Substitutions in a minibinder against a Rhodanobacter MarR family regulator

The target is a DNA-binding MarR family transcriptional regulator from an unclassified Rhodanobacter.

Target sequence: MSLRDVFSDLVRLETDMWNAIDARLRKEAGVPLGTFSVLLIIDAVTDCYVKDIAEKLPMTVGGASQAVDRIMAKGLCSRKAEATDRRVSIVELTALGKKTIAMGGPVFDDELQRWLGNTDSKRITEFGKTLAKLRASAGGRDPG

Starting binder sequence: EVERLFEEFKNSRFSARQFIEFLEDAGLPEEAPELRALFDRYYADGDPEALDEMERVFRRVLA

Computed backbone of the complex, before any changes:
């Protein structure tokens, strides 16, 4: 298997998984995966700022701010102490946002299980460790 | 301005995905499936011609 094959398989797997999870979340939890992904970050990060969301997706800070505004308009998150000045606001889930995670989480996990956990949990664990090592190496190679 | 936004859309899968959902929420739900199909052709299938079509649709929705 060539390195080009590895890259192609990664892209295709991610795209197919994204679309499958997105379709199930829309149908069974009423939320698209792009929105759900942001909610998960807000839920996982203590004192979550827009820059934390931008880093974890990843995307630009401006783009993440626009995504947060869209999700706020749906009533799923809010900015705490939203200021008109230079301060960076904290993003947190509303009650509806927390409920959305509670409804969507099992759907998300079940679809991940269908894709990643079907036959051999040891191989998936080693794959995950390999991915983490590769990402850490790339981060250390940041040309800055 | 449109050129700068398209570059972000083109170079960030997550930016593109957020923008597609923005179109759905903003009442342009017919354009979102079109961009999503082109996005999948560009990224998953490696079709470089989808990129030109993505730019056309992107410029149309921001017009």
């Amino acid at each position: 298997m060539s390195l080009r094959d590895v890259f192609s398989d990664l892209v295709r797997l991610e795209t197919d998984m994204w679309n499958a999870i997105d379709a199930r979340l829309r149908k069974e939890a009423g939320v698209p995966l792009g929105t759900f992904s942001v909610l998960l970050i807000i839920d996982a990060v203590t004192d979550c700022y827009v820059k934390d969301i931008a880093e974890k997706l990843p995307m630009t800070v401006g783009g993440a701010s626009q995504a947060v505004d869209r999700i706020m308009a749906k009533g799923l998150c809010s900015r705490k102490a939203e200021a008109t000045d230079r301060r960076v606001s904290i993003v947190e889930l509303t009650a509806l946002g927390k409920k959305t995670i509670a409804m969507g989480g099992p759907v998300f996990d079940d679809e991940l299980q269908r894709w990643l956990g079907n036959t051999d949990s040891k191989r998936i664990t080693e794959f995950g460790k390999t991915l983490a090592k590769l990402r850490a190496s790339a981060g250390g190679r940041d040309p800055g | 301005e449109v050129e700068r936004l398209f570059e972000e859309f083109k170079n960030s899968r997550f930016s593109a995905r957020q923008f597609i959902e923005f179109l759905e929420d903003a009442g342009l739900p017919e354009e979102a499936p079109e961009l999503r199909a082109l996005f999948d052709r560009y990224y998953a299938d490696g079709d470089p011609e989808a990129l030109d079509e993505m730019e056309r649709v992107f410029r149309r929705v921001l017009a």

All structures and outcomes here are computed, so each ranking reflects a predicted interface rather than a laboratory measurement of binding.

1. With R13→L and F22→Y, both in the binder's second helix, the variant ranks worse than the starting design, which remains the baseline. R13 forms a salt bridge with target E14, whereas uncharged leucine only grazes that residue. Tyrosine at 22 rests against target R70 just as phenylalanine does. The lost charge pair is the likelier cause, although the substitutions are not tested apart.

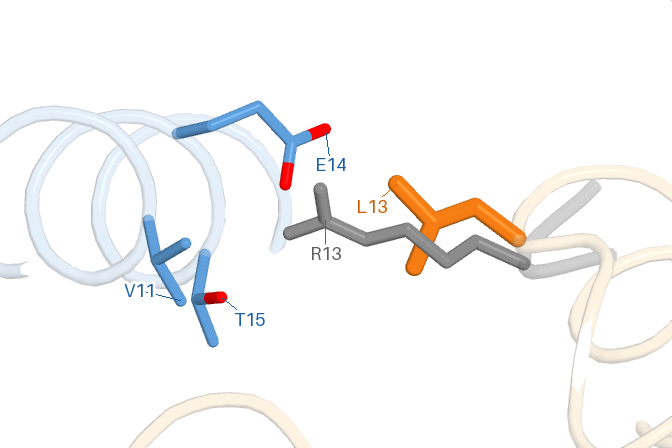
R13→L near target V11, E14 and T15, with the old side chain in gray, the new one in orange and target residues in blue. These views use one predicted model apiece and draw its polar contacts as dashes; the text follows the consensus of the predictions, so the two can differ.

2. The pair R17→E and E24→K ranks far worse. In the baseline, these second-helix residues form salt bridges of opposite polarity: R17 with target E14, while also lying against target W18, and E24 with target R26. The variant has no reliable predicted placement. Each reversal would bring like charges together, so either could be responsible.

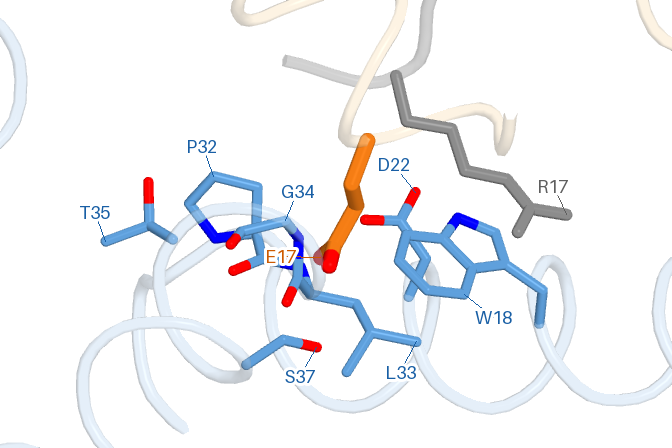
R17→E laid onto the baseline pose, with target W18, D22 and the P32 to T35 segment.

3. Combining E21→K in the second helix with D45→N in the third gives a far worse ranking. Binder E21 packs against target P32 and G34, hydrogen-bonds to the G34 and T35 backbone and the T35 side chain, and pairs with R70. Binder D45 pairs with target R12. The variant cannot be placed with confidence, plausibly because lysine cannot accept those hydrogen bonds and neither new residue offers an arginine a negative charge.

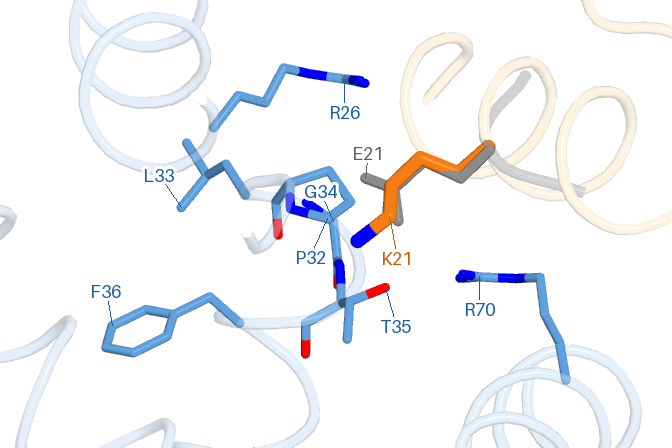
E21→K superimposed on the baseline pose, near target P32, G34, T35 and R70.

4. E8→K, in the first helix, ranks worse. The glutamate lies against T60 in a target loop and hydrogen-bonds to it, while the lysine makes no lasting contact with the target. The penalty could come from the missing contact or from the reversed charge, and this variant cannot distinguish them.

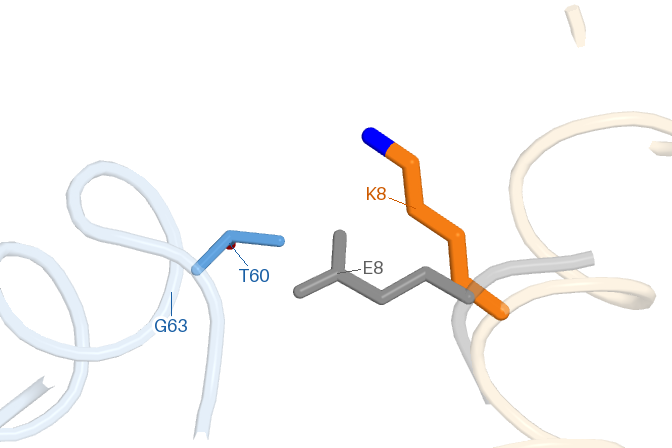
E8→K beside target T60 and G63.

5. A variant carrying E24→Q and D25→E ranks far worse. Near the end of the baseline's second helix, E24 pairs with target R26, and D25 both packs and forms salt bridges with target R70 and K74. No dependable complex is predicted after the change. Although both substitutions look conservative, one removes a charge and the other extends a carboxylate by a methylene, so charge, reach or both may matter.

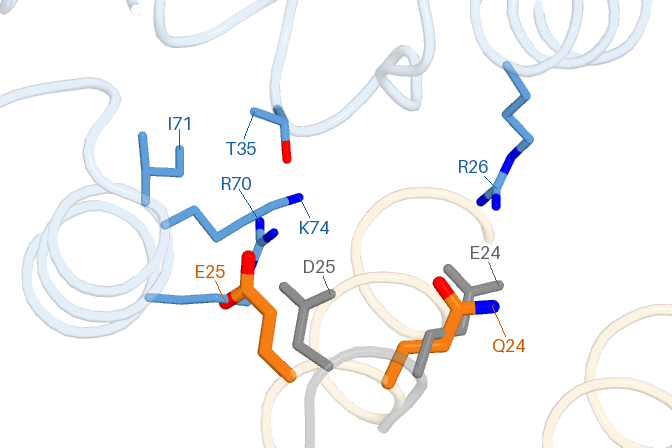
D25→E and E24→Q laid onto the baseline pose, with target R26, R70 and K74.

6. E21→K together with D25→Q also ranks far worse. Both original carboxylates engage target R70, and D25 reaches target K74 as well. The variant's position on the target is uncertain, so its contacts cannot be read. Replacing these acids with a cation and a neutral amide probably leaves the basic patch without a complementary surface.

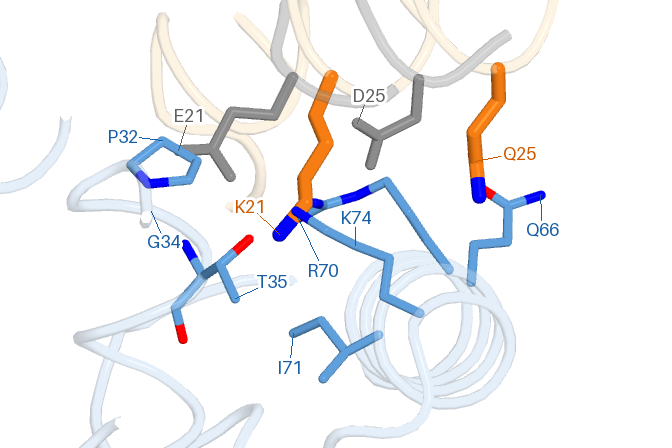
E21→K and D25→Q superimposed on the baseline pose, near target G34, T35, R70 and K74.

7. On its own, D25→W ranks far worse. The salt bridges to target R70 and K74 are no longer possible, and the prediction settles on no trustworthy arrangement. An indole can stack against a cationic side chain, but here it appears to be a poor replacement for a compact carboxylate. This variant shows that changing position 25 alone is enough to upset the modelled interface.

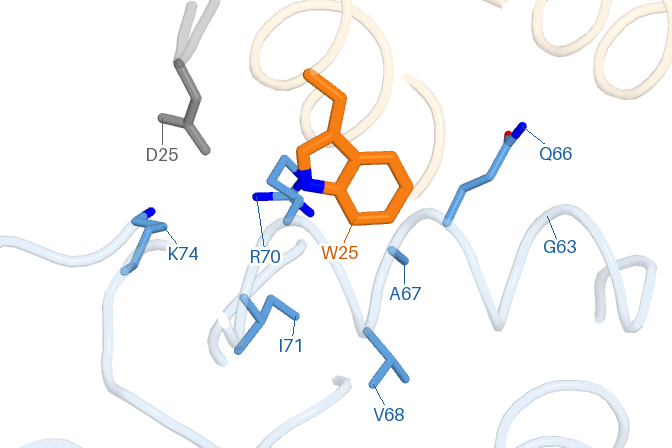
D25→W laid onto the baseline pose, with target A67, R70, I71 and K74.

8. F22→Y with the third-helix substitution Y43→H ranks better, and both are carried into a new baseline. The ring at 22 still packs against target R70, and histidine at 43, like the tyrosine before it, only brushes target V11. Nearby, binder D40 gains packing against target T15. That may reflect a small adjustment of the third helix, but the contacts explain little and neither substitution can be credited alone.

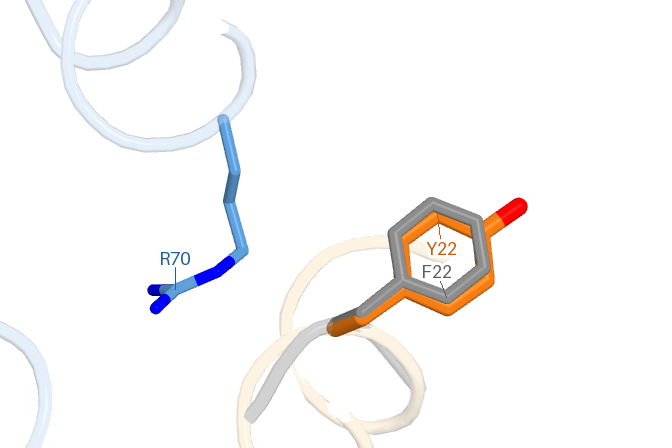
F22→Y beside target R70.

9. A44→Q ranks about the same as the baseline and is not retained. This third-helix alanine makes only glancing contact with target V11 and R12. Glutamine reaches further, packing against target R12 and T15 and hydrogen-bonding to D16. The added contacts bring no evident benefit, perhaps because ordering a flexible polar side chain costs as much as they return.

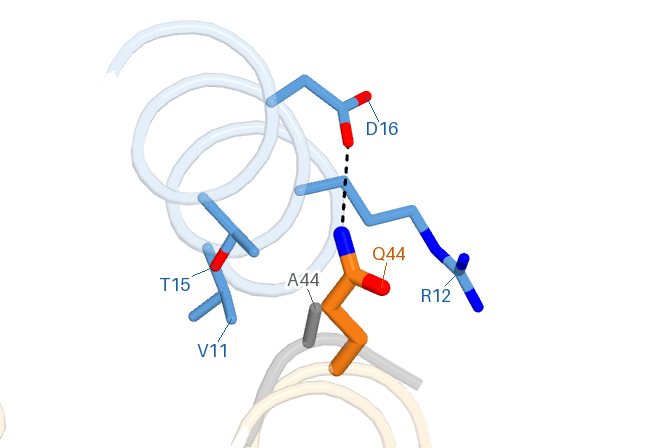
A44→Q among target V11, R12, T15 and D16.

10. The variant with S15→Q and Q18→M, both in the second helix, ranks worse. Where serine hardly reaches target M59, glutamine packs against it and hydrogen-bonds to the backbone and side chain of target T60. Methionine at 18 lies against target G34 and A67, but gives up the original glutamine's packing on M59 and its hydrogen bonds to R70 and the G34 backbone.

Elsewhere, binder S12 gains a hydrogen bond to the target P58 backbone, and binder F14 gains packing on target W18 and G34. Binder E8 loses its hydrogen bond to target T60, and binder D25 its packing on target K74. With so much rearranged, the penalty cannot be assigned to one substitution.

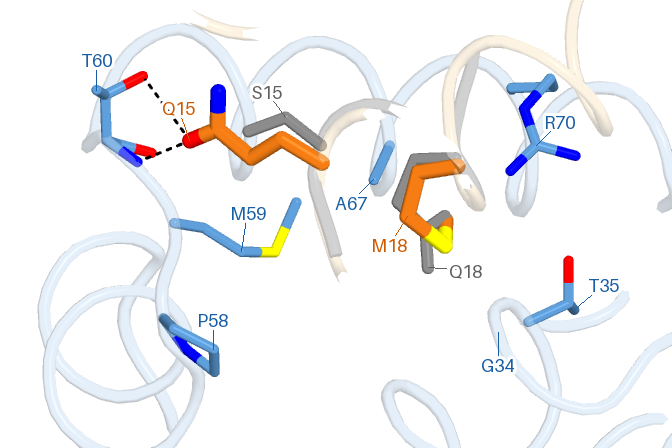
Q18→M and S15→Q with target G34, M59, T60, A67 and R70.

11. D40→E with A44→Q ranks worse. The longer acid at 40 keeps the hydrogen bond to target N19 but no longer packs on target T15. Q44 now only skims the target, and binder D45 loses its salt bridge to target R12. Since A44→Q alone is neutral, the glutamate, or its combination with Q44, probably disturbs the seating of the third helix.

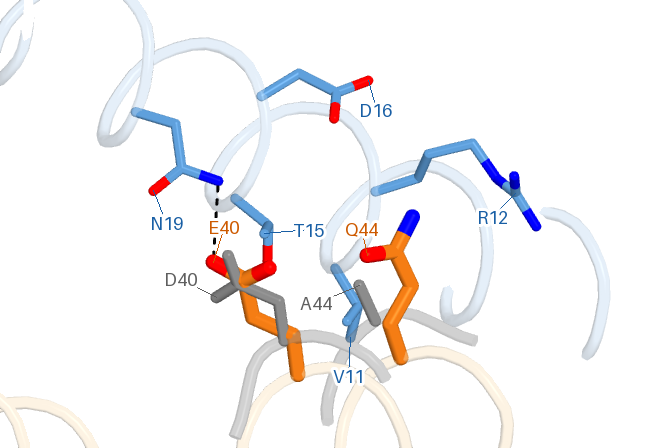
A44→Q and D40→E near target R12, T15, D16 and N19.

12. Pairing S15→Q with A44→Q yields a far worse ranking. Q15 again packs on target M59 and hydrogen-bonds to T60, while Q44 packs on target T15 and hydrogen-bonds to D16. Binder S12 bonds to the target P58 backbone, and binder F14 gains contact with target W18 and S37. These apparent gains do not account for the large drop.

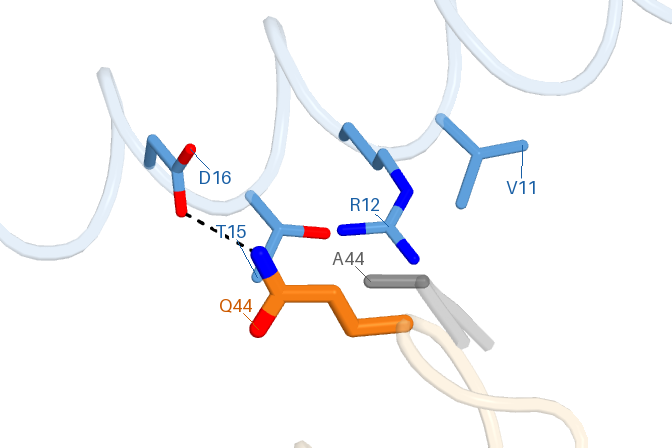
A44→Q with target V11, R12, T15 and D16.

13. E24→Y ranks far worse. The baseline glutamate forms a salt bridge with target R26, and with tyrosine in its place the binder has no well-defined predicted position. The lysine- and glutamine-bearing variants fare similarly, though each carries another substitution. The simplest reading is that position 24 needs its negative charge.

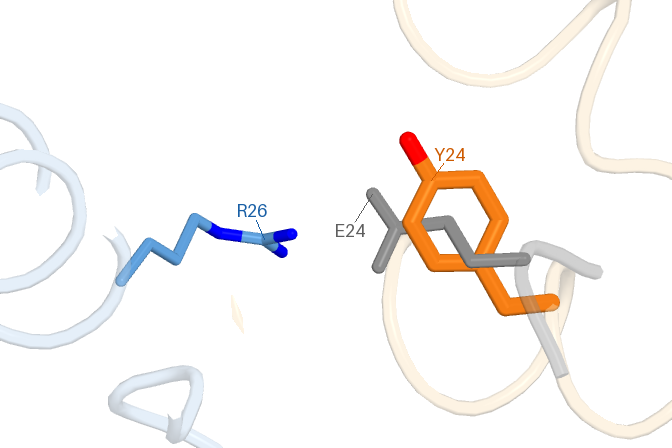
E24→Y superimposed on the baseline pose, beside target R26.

14. Taken alone, S15→Q ranks worse. In place of serine's marginal contact, glutamine packs against target M59 and T60 and hydrogen-bonds to the T60 backbone and side chain. Binder S12 again bonds to the target P58 backbone and binder F14 packs on target W18, while binder E8 loses its hydrogen bond to T60. Glutamine may be somewhat too long, reaching the loop only by shifting its neighbours.

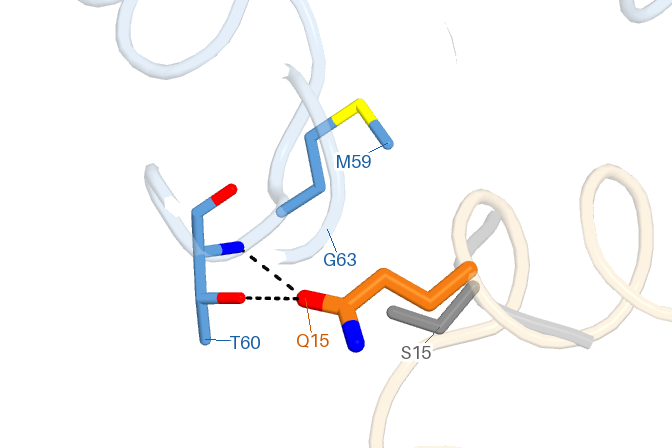
S15→Q near target M59, T60 and G63.

15. S15→Q with the third-helix substitution R36→K ranks level with the baseline, and neither is kept. Q15 still engages target M59 and T60, and binder S12 and F14 make the same gains as in variant 12. Binder E8 loses its bond to target T60, and binder Q18 its packing on target A67. R36 pairs with target D22 but also sits close to the like-charged target R26, whereas lysine hydrogen-bonds to target N19 instead. Compared with variant 14, lysine seems to offset the cost of Q15, possibly by easing that repulsion.

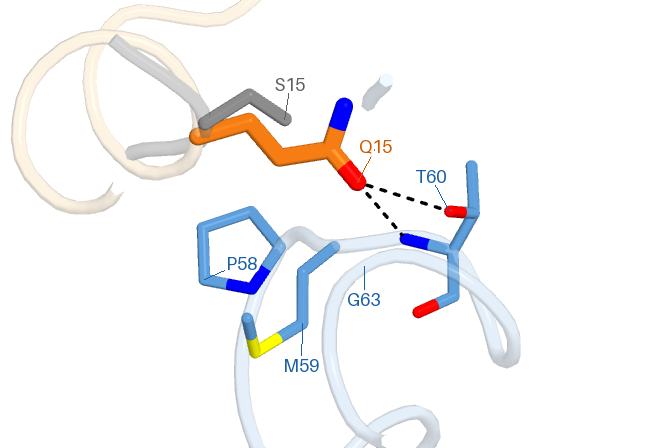
S15→Q with target P58, M59, T60 and G63.

16. E8→T leaves the ranking essentially unchanged and is not adopted. Threonine has no persistent target contact, so the glutamate's hydrogen bond and packing with target T60 appear dispensable. The penalty for E8→K on the earlier baseline therefore more likely reflects lysine's charge or length. Loss of this bond is also unlikely to explain the cost of S15→Q by itself.

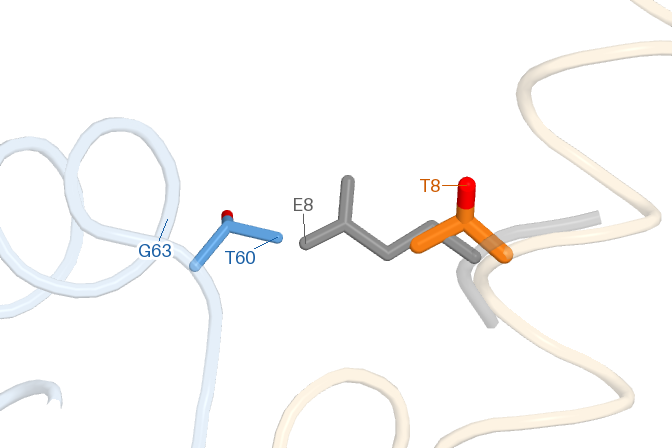
E8→T beside target T60 and G63.

17. S15→N ranks better and becomes the baseline. Unlike serine, asparagine packs against target M59 and T60 and hydrogen-bonds to both the backbone and side chain of T60, while binder F14 gains packing on target W18. Glutamine makes the same contacts, but with asparagine binder E8 keeps its bond to T60 and the S12 bond to target P58 does not appear. Being one methylene shorter, this amide probably meets the loop with less rearrangement.

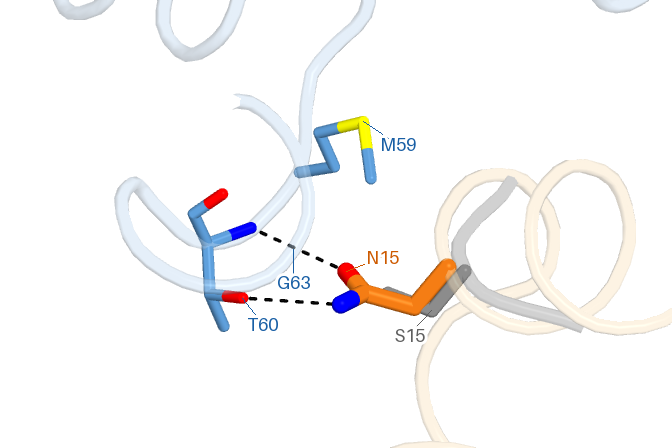
S15→N near target M59, T60 and G63.

The best design overall carries S15→N, F22→Y and Y43→H. It ranks far better than the starting design, and its interface is predicted with confidence.

Final binder sequence: EVERLFEEFKNSRFNARQFIEYLEDAGLPEEAPELRALFDRYHADGDPEALDEMERVFRRVLA

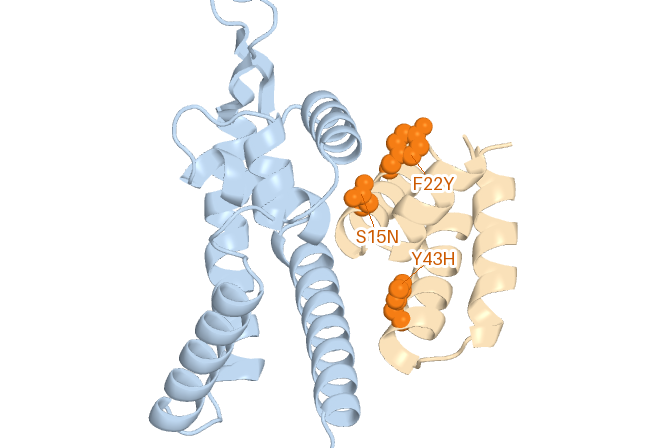
The final complex, with the target in pale blue, the binder in pale orange and the side chains that differ from the start as orange spheres.

Against this target, the predictions favor a second helix with well-placed charges. The clearest needs are glutamate at binder position 24, facing target R26, and aspartate at 25, facing target R70 and K74. Evidence from paired substitutions also supports keeping E21 against the target's G34, T35 and R70, arginines at 13 and 17 opposite target E14, and Q18 between target G34 and R70. Binder F14, never varied, supplies hydrophobic packing on target W18, L57 and P58.

At position 15, the predictions prefer the short amide of asparagine for the target's M59 and T60. Tyrosine at 22 and histidine at 43 are favored as a pair. On the third helix, the favored design keeps D40 near target T15 and N19 and D45 opposite target R12, while positions 36 and 44 show some latitude, depending on the other substitutions present.

The changes predicted to be unfavorable are reversing or removing the charges that form the second helix's salt bridges, placing bulky aromatics at 24 or 25, and putting lysine at 8. Longer side chains also call for caution: glutamine at 15, especially alongside glutamine at 44, adds modelled contacts yet lowers the ranking.